Scientist: The target is UPF0225 protein HGA08_02735 from Actinomycetes: MTDSSPAHTAPHRPEDTDRCPCGSGEQFGRCCGPRLDGTSPAPTAEALMRSRYTAFAVGDSGYLLRSWHPRTRPSTLEPDPRQHWISLQIFGTEAGGLFDQSGVVEFRATYRFEGRRGVLAECSRFARVNGDWFYVDGDIET

The starting antibody Fv, numbered sequentially along its heavy (HC) and light (LC) chains, is: VH: EVTLKESGPALVKPTQTLTLTCTFSGFPLFDLGTRIGWIRQPPGKALEWLANINWNDEKYYNPSLKNRLTISKDTSKNQVVLTMTNMDPVDTATYYCARFTILGIAVWGQGTMVTVSS VL: DIQMTQSPSSLSASVGDRVTITCLASEDIGYDLAWYQQKPGKAPKLLIYEADILQSGVPSRFSGSGSGTDYTLTISSLQPEDFATYYCQQVWSHLTTFGGGTKVEIK

The predicted pose of the binder on its target:
């Protein structure tokens, strides 16, 4: 790989033994890694939210599109490489458990964009389709 | 434009229960992530958070006052109601309704002054 | 619950002065802090959220800094309309709390 990006903050995939970007405190390979590589689907709405955050942080737009509900999925997704995700905090949930068919996850996600810190605060809706969790849409808090 | 308007009595006698209503106007309320709550401010003193009610009907109360406070909502009327029991002259304050987000409070009502006096 | 200690409780300053107000949290609240301005007879106005992000429409002379437990609001060049009381608020917890306020008065 010959990418010569000048910033170490450019998106890159963690090692399985690295701390997961989602802030769960687990290793990547035991948290979001299996979601992203498709070997272990997210069992809950919160797990899906964490995996989608990690996908944003590492620039995995393919996973973001695959985990987006078919009804609401955009045709393309091109993350801005100048946006560097820093942290995720799950603030609350409603439903979205192992046996639920829908769920809500409210979160703060912080990022840096051209030297400035920013925040995405969203209350996101999730639904199961054929047993798998998908992101539907959300209300951005401002 | 979202606005909030407090309504309730301006004067309450000691030991009575205060009931305040917060009415939202401008567009539909109680979208996902919406929190409505109450803050009071005694004359010349600091802001004090009282209670929140969330879009999912979770309720949170200031621990020092929780035995006196009840918060509820009526989504069909775009209203949130606060009751505070056993009012005392020290509870004299301006009471604000506000829309809370997990980032802070960008929308405040204009406040309603409640005096507790014989 | 999380205590917010704000200092000073009051200060006197002249137009053009640099003003610094501090807020101390009793435990780590990360960046989950907001600053408000309140003028007499009016509801508070949000200035800053997430410790250092300026609310839309707020003049650039206002800035925030800090994380963890120690936070600062700075007014780089005080203007006549900035004489007000300032409050911090932690929003890390569902049980949110305000600081005691800092009254900024004309010298």
């Amino acid at each position: 790989m010959t990418d010569s990006s000048p910033a170490h903050t450019a998106p890159h995939r963690p090692e399985d033994t690295d701390r997961c970007p989602c802030g769960s405190g687990e290793q990547f390979g035991r948290c979001c890694g299996p979601r992203l590589d498709g070997t272990s689907p997210a069992p809950t709405a919160e797990a899906l939210m964490r995996s989608r955050y990690t996908a944003f942080a590492v620039g995995d737009s393919g996973y973001l599109l695959r985990s987006w509900h078919p009804r609401t999925r955009p045709s393309t997704l091109e993350p801005d490489p100048r946006q560097h995700w820093i942290s995720l905090q799950i603030f609350g949930t409603e439903a979205g458990g192992l046996f639920d068919q829908s769920g809500v996850v409210e979160f703060r996600a912080t990022y840096r964009f051209e030297g400035r810190r920013g925040v995405l605060a969203e209350c996101s809706r999730f639904a199961r389709v054929n047993g798998d969790w998908f992101y539907v849409d959300g209300d951005i808090e401002t | 434009e979202v606005t909030l308007k407090e309504s309730g009595p301006a004067l309450v006698k000691p030991t009575q229960t205060l009931t305040l209503t917060c009415t939202f106007s401008g567009f539909p309320l109680f979208d996902l992530g919406t929190r409505i709550g109450w803050i009071r401010q005694p004359p010349g003193k600091a802001l004090e958070w009282l209670a929140n009610i969330n879009w999912n009907d979770e309720k949170y109360y200031n621990p020092s006052l929780k035995n006196r406070l009840t918060i509820s909502k009526d989504t069909s009327k775009n209203q949130v109601v606060l009751t505070m029991t056993n009012m005392d002259p020290v509870d004299t304050a301006t009471y604000y309704c506000a829309r809370f987000t997990i980032l802070g409070i960008a929308v405040w009502g204009q406040g309603t002054m409640v005096t507790v006096s014989s | 619950d999380i205590q917010m200690t704000q200092s000073p409780s009051s200060l006197s300053a002249s137009v053009g002065d640099r003003v610094t107000i501090t807020c101390l949290a009793s435990e780590d609240i990360g960046y989950d802090l907001a600053w408000y301005q309140q003028k007499p007879g009016k509801a508070p106005k949000l200035l800053i959220y997430e410790a250092d992000i300026l609310q839309s429409g707020v003049p650039s002379r206002f800035s925030g800094s800090g994380s963890g437990t120690d936070y600062t609001l700075t007014i780089s060049s005080l203007q006549p309309e900035d004489f007000a009381t300032y409050y911090c608020q932690q929003v890390w917890s569902h049980l949110t709390t305000f600081g005691g306020g800092t009254k900024v008065e004309i010298k």

Colleague: All structures and effects on binding here are computed, not measured.

Scientist: What does the first trial, HC R35F + HC N56I, do?

Colleague: It is expected to hurt. In the parent, our running best, HC Arg35 forms a salt bridge with target Glu106 and rests against Phe91, while HC Asn56 grazes target Thr93 and Glu94. The variant cannot be placed reliably. Phenylalanine cannot supply that salt bridge, a plausible cost, though either swap could be responsible.

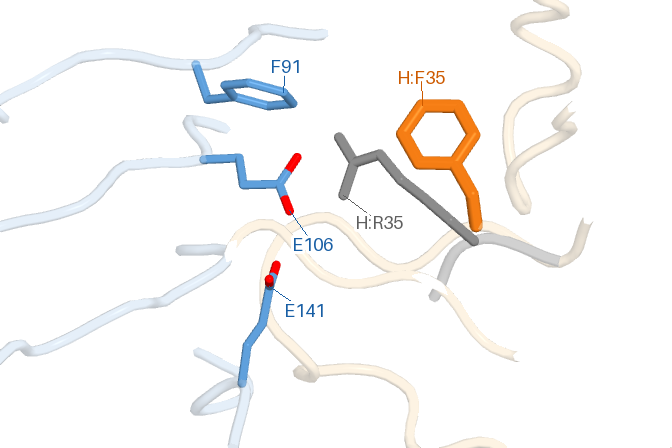
HC R35F overlaid on the parent's pose, with the old side chain gray, the new one orange, and target Phe91, Glu106 and Glu141 blue. These views use one predicted model apiece and draw its polar contacts as dashes; the text counts only contacts that most of the models share.

Scientist: And LC W92Y + LC H94N?

Colleague: This pair is also expected to hurt. LC Trp92 only brushes the target, but LC His94 lies against target Phe91. The new contacts are uncertain; asparagine may cover that aromatic side chain less well than histidine's ring does.

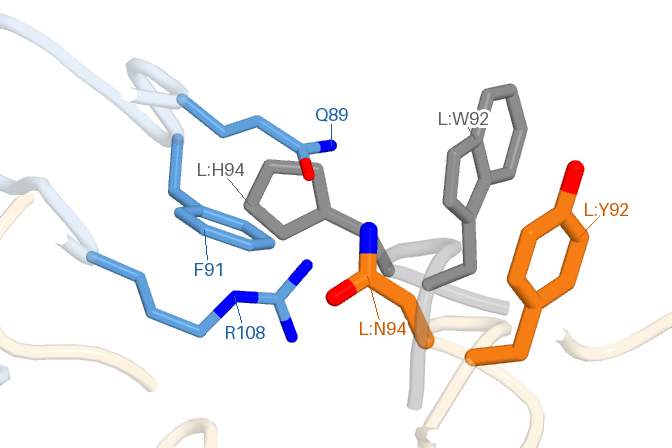
LC W92Y + LC H94N beside target Gln89, Phe91 and Arg108.

Scientist: How about HC L32W + HC W55Y?

Colleague: Expect it to hurt. HC Leu32 sits against target Cys123, Arg125 and Asp139, and HC Trp55 covers target Glu94, Val104 and Cys123. With no dependable structure for the variant, I can only suggest that enlarging one side chain and shrinking the other spoils the fit.

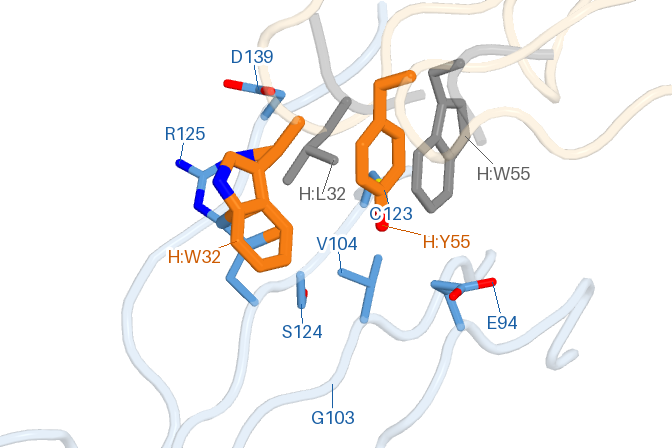
HC L32W + HC W55Y with target Glu94, Val104, Cys123, Arg125 and Asp139.

Scientist: What happens with HC G33K + HC L103Q?

Colleague: The swaps are expected to hurt. HC Gly33 skims target Glu106, Cys123 and Glu141, while HC Leu103 contacts target Arg108, Val119 and Ala121. The variant's placement is unresolved. Lysine may lack room despite the nearby acids, or polar glutamine may suit the hydrophobic patch poorly.

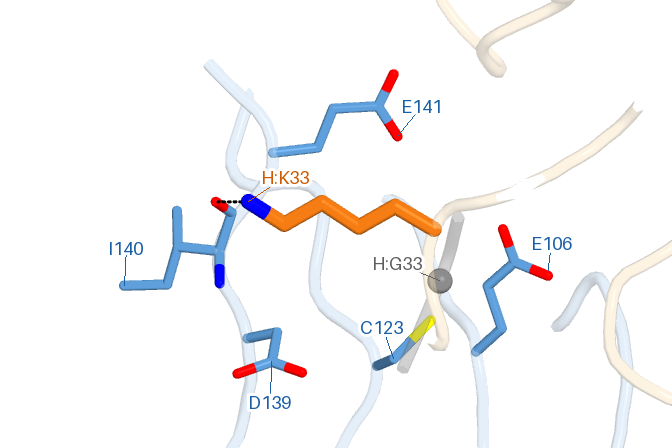
HC G33K near target Glu106, Cys123, Asp139 and Glu141.

Scientist: And LC D32G + LC W92F?

Colleague: That is expected to help greatly, and the variant becomes the parent. Glycine gives up LC Asp32's salt bridge to target Arg108, but LC Glu50 now pairs with that arginine. LC Phe92 settles against target Gln89 and makes a backbone hydrogen bond, where tryptophan hardly made contact. LC His94 gains a hydrogen bond to the backbone of target Phe91, although some HC packing is lost. Smaller side chains may let the LC loops seat better, but neither swap can take sole credit.

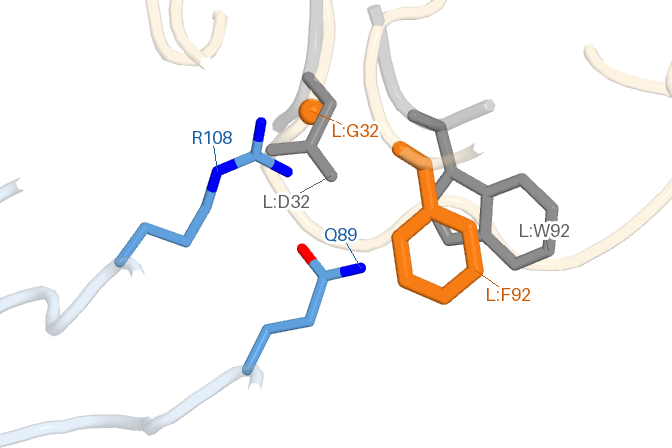
LC D32G + LC W92F with target Gln89 and Arg108.

Scientist: What about HC T101A + LC I53V?

Colleague: They are expected to hurt badly. LC Ile53 spans target Arg117, Gly118 and Val119, whereas valine scarcely reaches Arg117. HC Ala101 meets target Glu141 more closely than threonine did, and HC Arg35 and Trp55 regain packing. Valine's shorter reach is the visible suspect, though it is not tested alone.

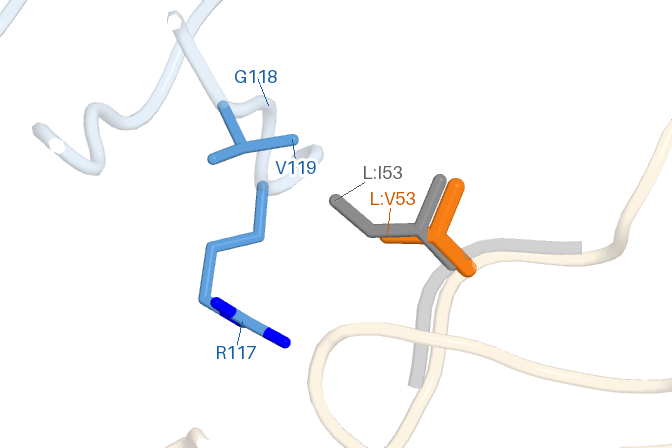
LC I53V beside target Arg117, Gly118 and Val119.

Scientist: How does HC L32Y + LC F92S fare?

Colleague: It is expected to make little difference, so the parent stays. HC Tyr32 touches target Val104, Cys123 and Arg125, just as leucine does. LC Ser92 loses phenylalanine's hold on target Gln89. Meanwhile HC Trp55 packs more broadly and HC Arg99 gains a salt bridge to target Glu141, so gains and losses may cancel.

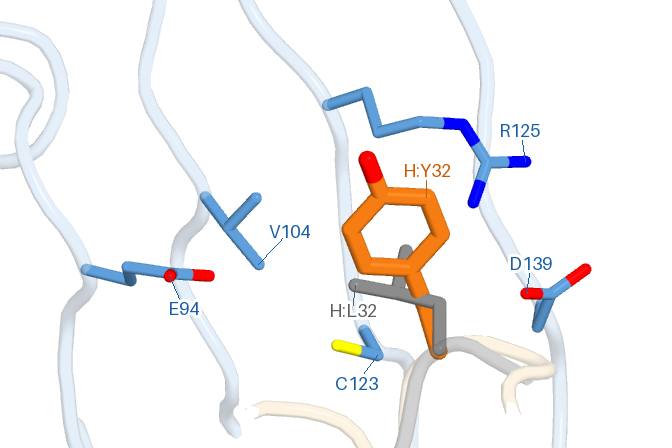
HC L32Y with target Val104, Cys123 and Arg125.

Scientist: And HC W55Y + LC Y31R?

Colleague: Expect this one to hurt a great deal. The parent's HC Trp55 hydrogen-bonds to target Glu94 and contacts Cys123, while LC Tyr31 leans on target Thr110 and Arg117. No trustworthy pose emerges. The new arginine could repel target Arg117, and the smaller ring at HC 55 may cover too little.

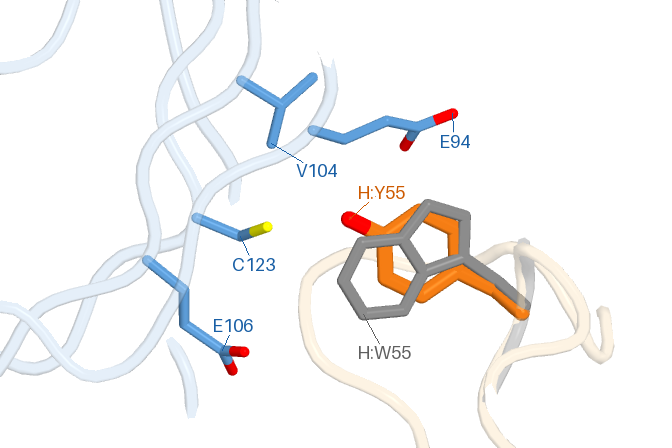
HC W55Y overlaid on the parent's pose, near target Glu94, Val104, Glu106 and Cys123.

Scientist: What does HC N56M + LC E50K do?

Colleague: It is expected to hurt severely. HC Asn56 rests on target Glu94. LC Glu50 pairs with target Arg108, hydrogen-bonds to Thr110 and makes a backbone hydrogen bond with Arg117. The variant's geometry is uncertain, but reversing a charge beside two arginines probably turns attraction into repulsion. Methionine may contribute too.

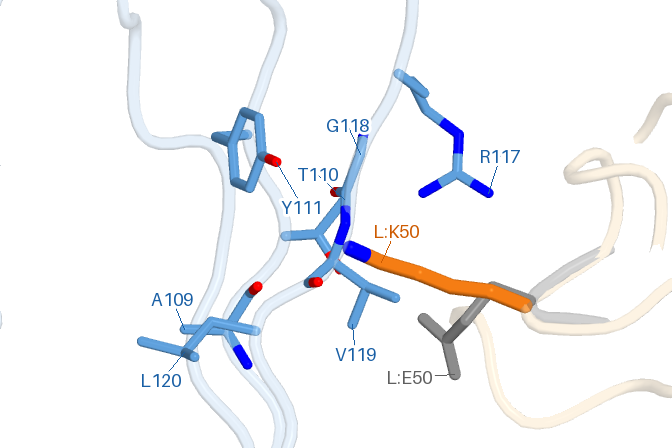
LC E50K overlaid on the parent's pose, near target Thr110, Arg117 and Val119.

Scientist: How about HC F30S + LC V91T?

Colleague: Together they are expected to help substantially, and both carry forward. HC 30 has no persistent target contact as either residue, and LC Thr91 keeps valine's backbone hydrogen bond to target Arg108. HC Arg99 gains a salt bridge with target Glu141, but that also appeared in a trial with no net benefit. The contacts do not explain a gain this large.

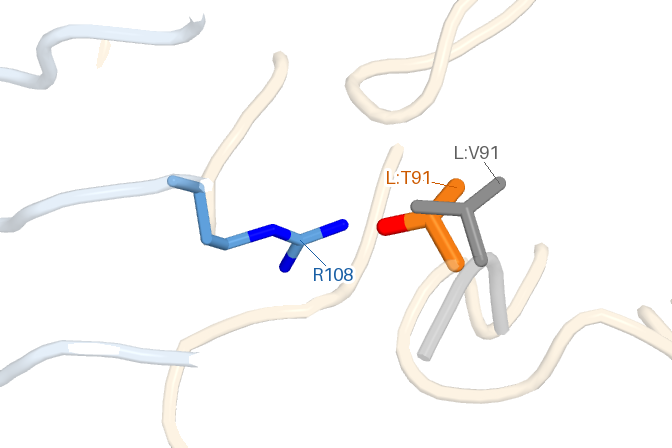
LC V91T beside target Arg108.

Scientist: And HC W55Y + LC F92K?

Colleague: That combination is expected to hurt. HC Tyr55 trades tryptophan's packing against target Glu94, Val104 and Cys123 for a hydrogen bond to Glu94, and HC Arg99 loses its salt bridge. LC Lys92 preserves phenylalanine's contacts with target Gln89. This points toward the missing tryptophan, although W55Y has come with another swap each time.

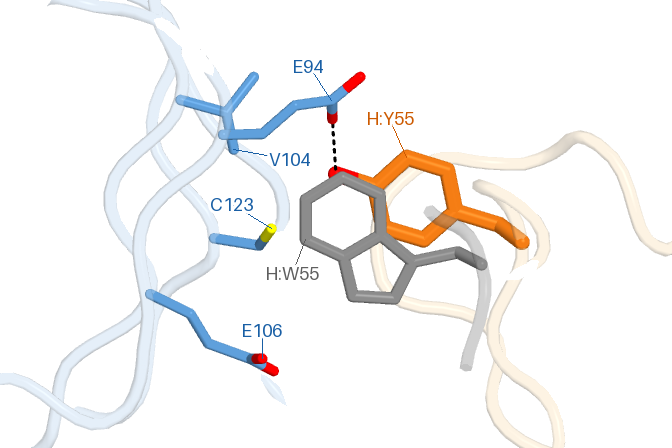
HC W55Y with target Glu94, Val104, Glu106 and Cys123.

Scientist: What happens with HC R35Y + LC D52Q?

Colleague: They are expected to hurt considerably. Each removes a charge used in a salt bridge: HC Arg35 with target Glu106, and LC Asp52 with target Arg117. The variant has no reliable placement, but neutral replacements presumably cannot make up for those pairings.

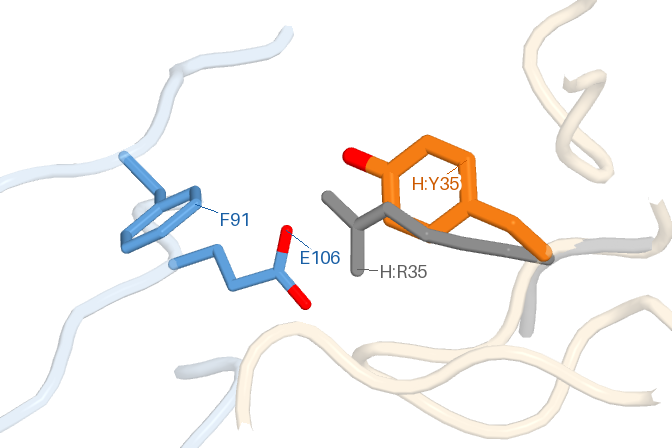
HC R35Y overlaid on the parent's pose, near target Phe91 and Glu106.

Scientist: What about LC Y31S + LC H94W?

Colleague: This trial is expected to hurt sharply. LC Ser31 only grazes target Arg117, where tyrosine covered both it and Thr110. LC Trp94 still meets target Phe91 but loses histidine's hydrogen bond to its backbone. HC Ile102 and LC Thr91 also lose their backbone hydrogen bonds to target Arg108, and HC Arg99 its salt bridge. Although LC Glu50 gains a bridge to target Arg117, the scattered losses suggest a shifted interface.

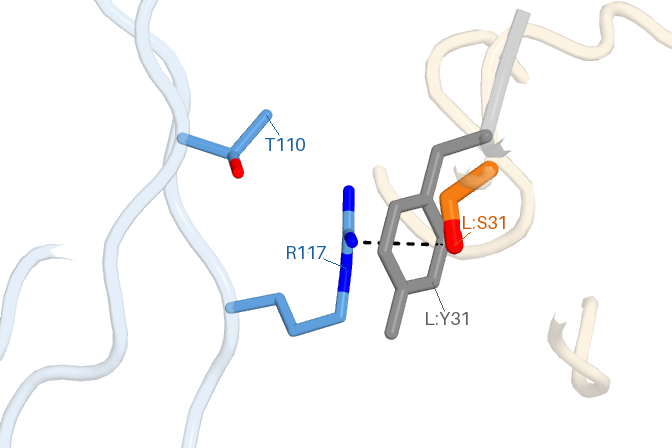
LC Y31S beside target Thr110 and Arg117.

Scientist: And HC L32K + HC F100L?

Colleague: The pair is expected to help, and both swaps are kept. HC Lys32 gives up leucine's packing on target Val104 and Arg125, retains Cys123 and forms a salt bridge with Glu94. HC 100 makes no lasting target contact before or after. Elsewhere, HC Trp55 gains a hydrogen bond to target Glu106, and LC Glu50 one to target Thr110. The new charge pairing is a reasonable explanation, though HC Leu100 could act indirectly.

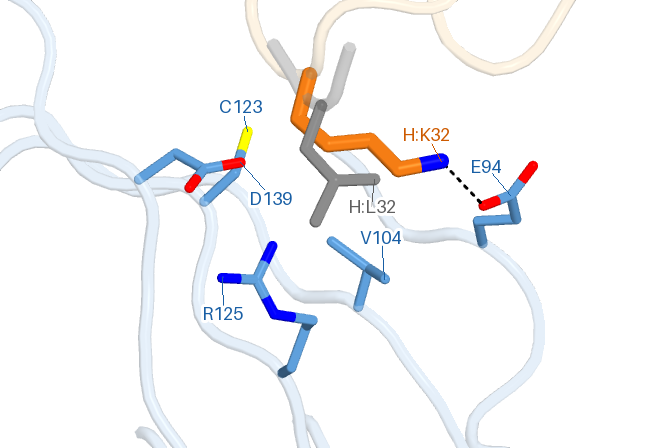
HC L32K with target Glu94, Val104, Cys123 and Arg125.

Scientist: Which design ranks highest overall?

Colleague: That last variant, which carries HC F30S + HC L32K + HC F100L + LC D32G + LC V91T + LC W92F. Its interface is confidently modelled, and it is predicted to bind far better than the start.

Its sequence is: VH: EVTLKESGPALVKPTQTLTLTCTFSGFPLSDKGTRIGWIRQPPGKALEWLANINWNDEKYYNPSLKNRLTISKDTSKNQVVLTMTNMDPVDTATYYCARLTILGIAVWGQGTMVTVSS VL: DIQMTQSPSSLSASVGDRVTITCLASEDIGYGLAWYQQKPGKAPKLLIYEADILQSGVPSRFSGSGSGTDYTLTISSLQPEDFATYYCQQTFSHLTTFGGGTKVEIK

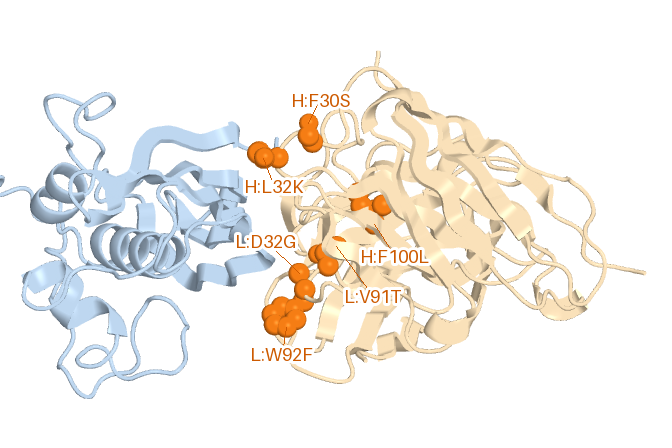
The whole final complex, with the target pale blue, the binder pale orange, and side chains that differ from the start as orange spheres.

Scientist: So what does this target want from a binder?

Colleague: The predictions favor complementary charges across its strands and the adjoining loop. Positive HC Lys32, Arg35 and Arg99 meet target Glu94, Glu106 and Glu141, respectively, while acidic LC Glu50 and Asp52 serve the basic patch of target Arg108 and Arg117.

They also favor broad aromatics at HC 55 and LC 31, and aliphatic side chains at HC 102, HC 103 and LC 53 over the surface around target Val119 and Ala121. In the best design, LC Thr91, Phe92 and His94 add hydrogen bonds, with a compact glycine at LC 32.

Since every swap comes paired, individual preferences remain inferences. Still, the predictions argue against removing the charges at HC 35, LC 50 and LC 52, shrinking HC Trp55, LC Tyr31 or LC Ile53, and replacing LC His94.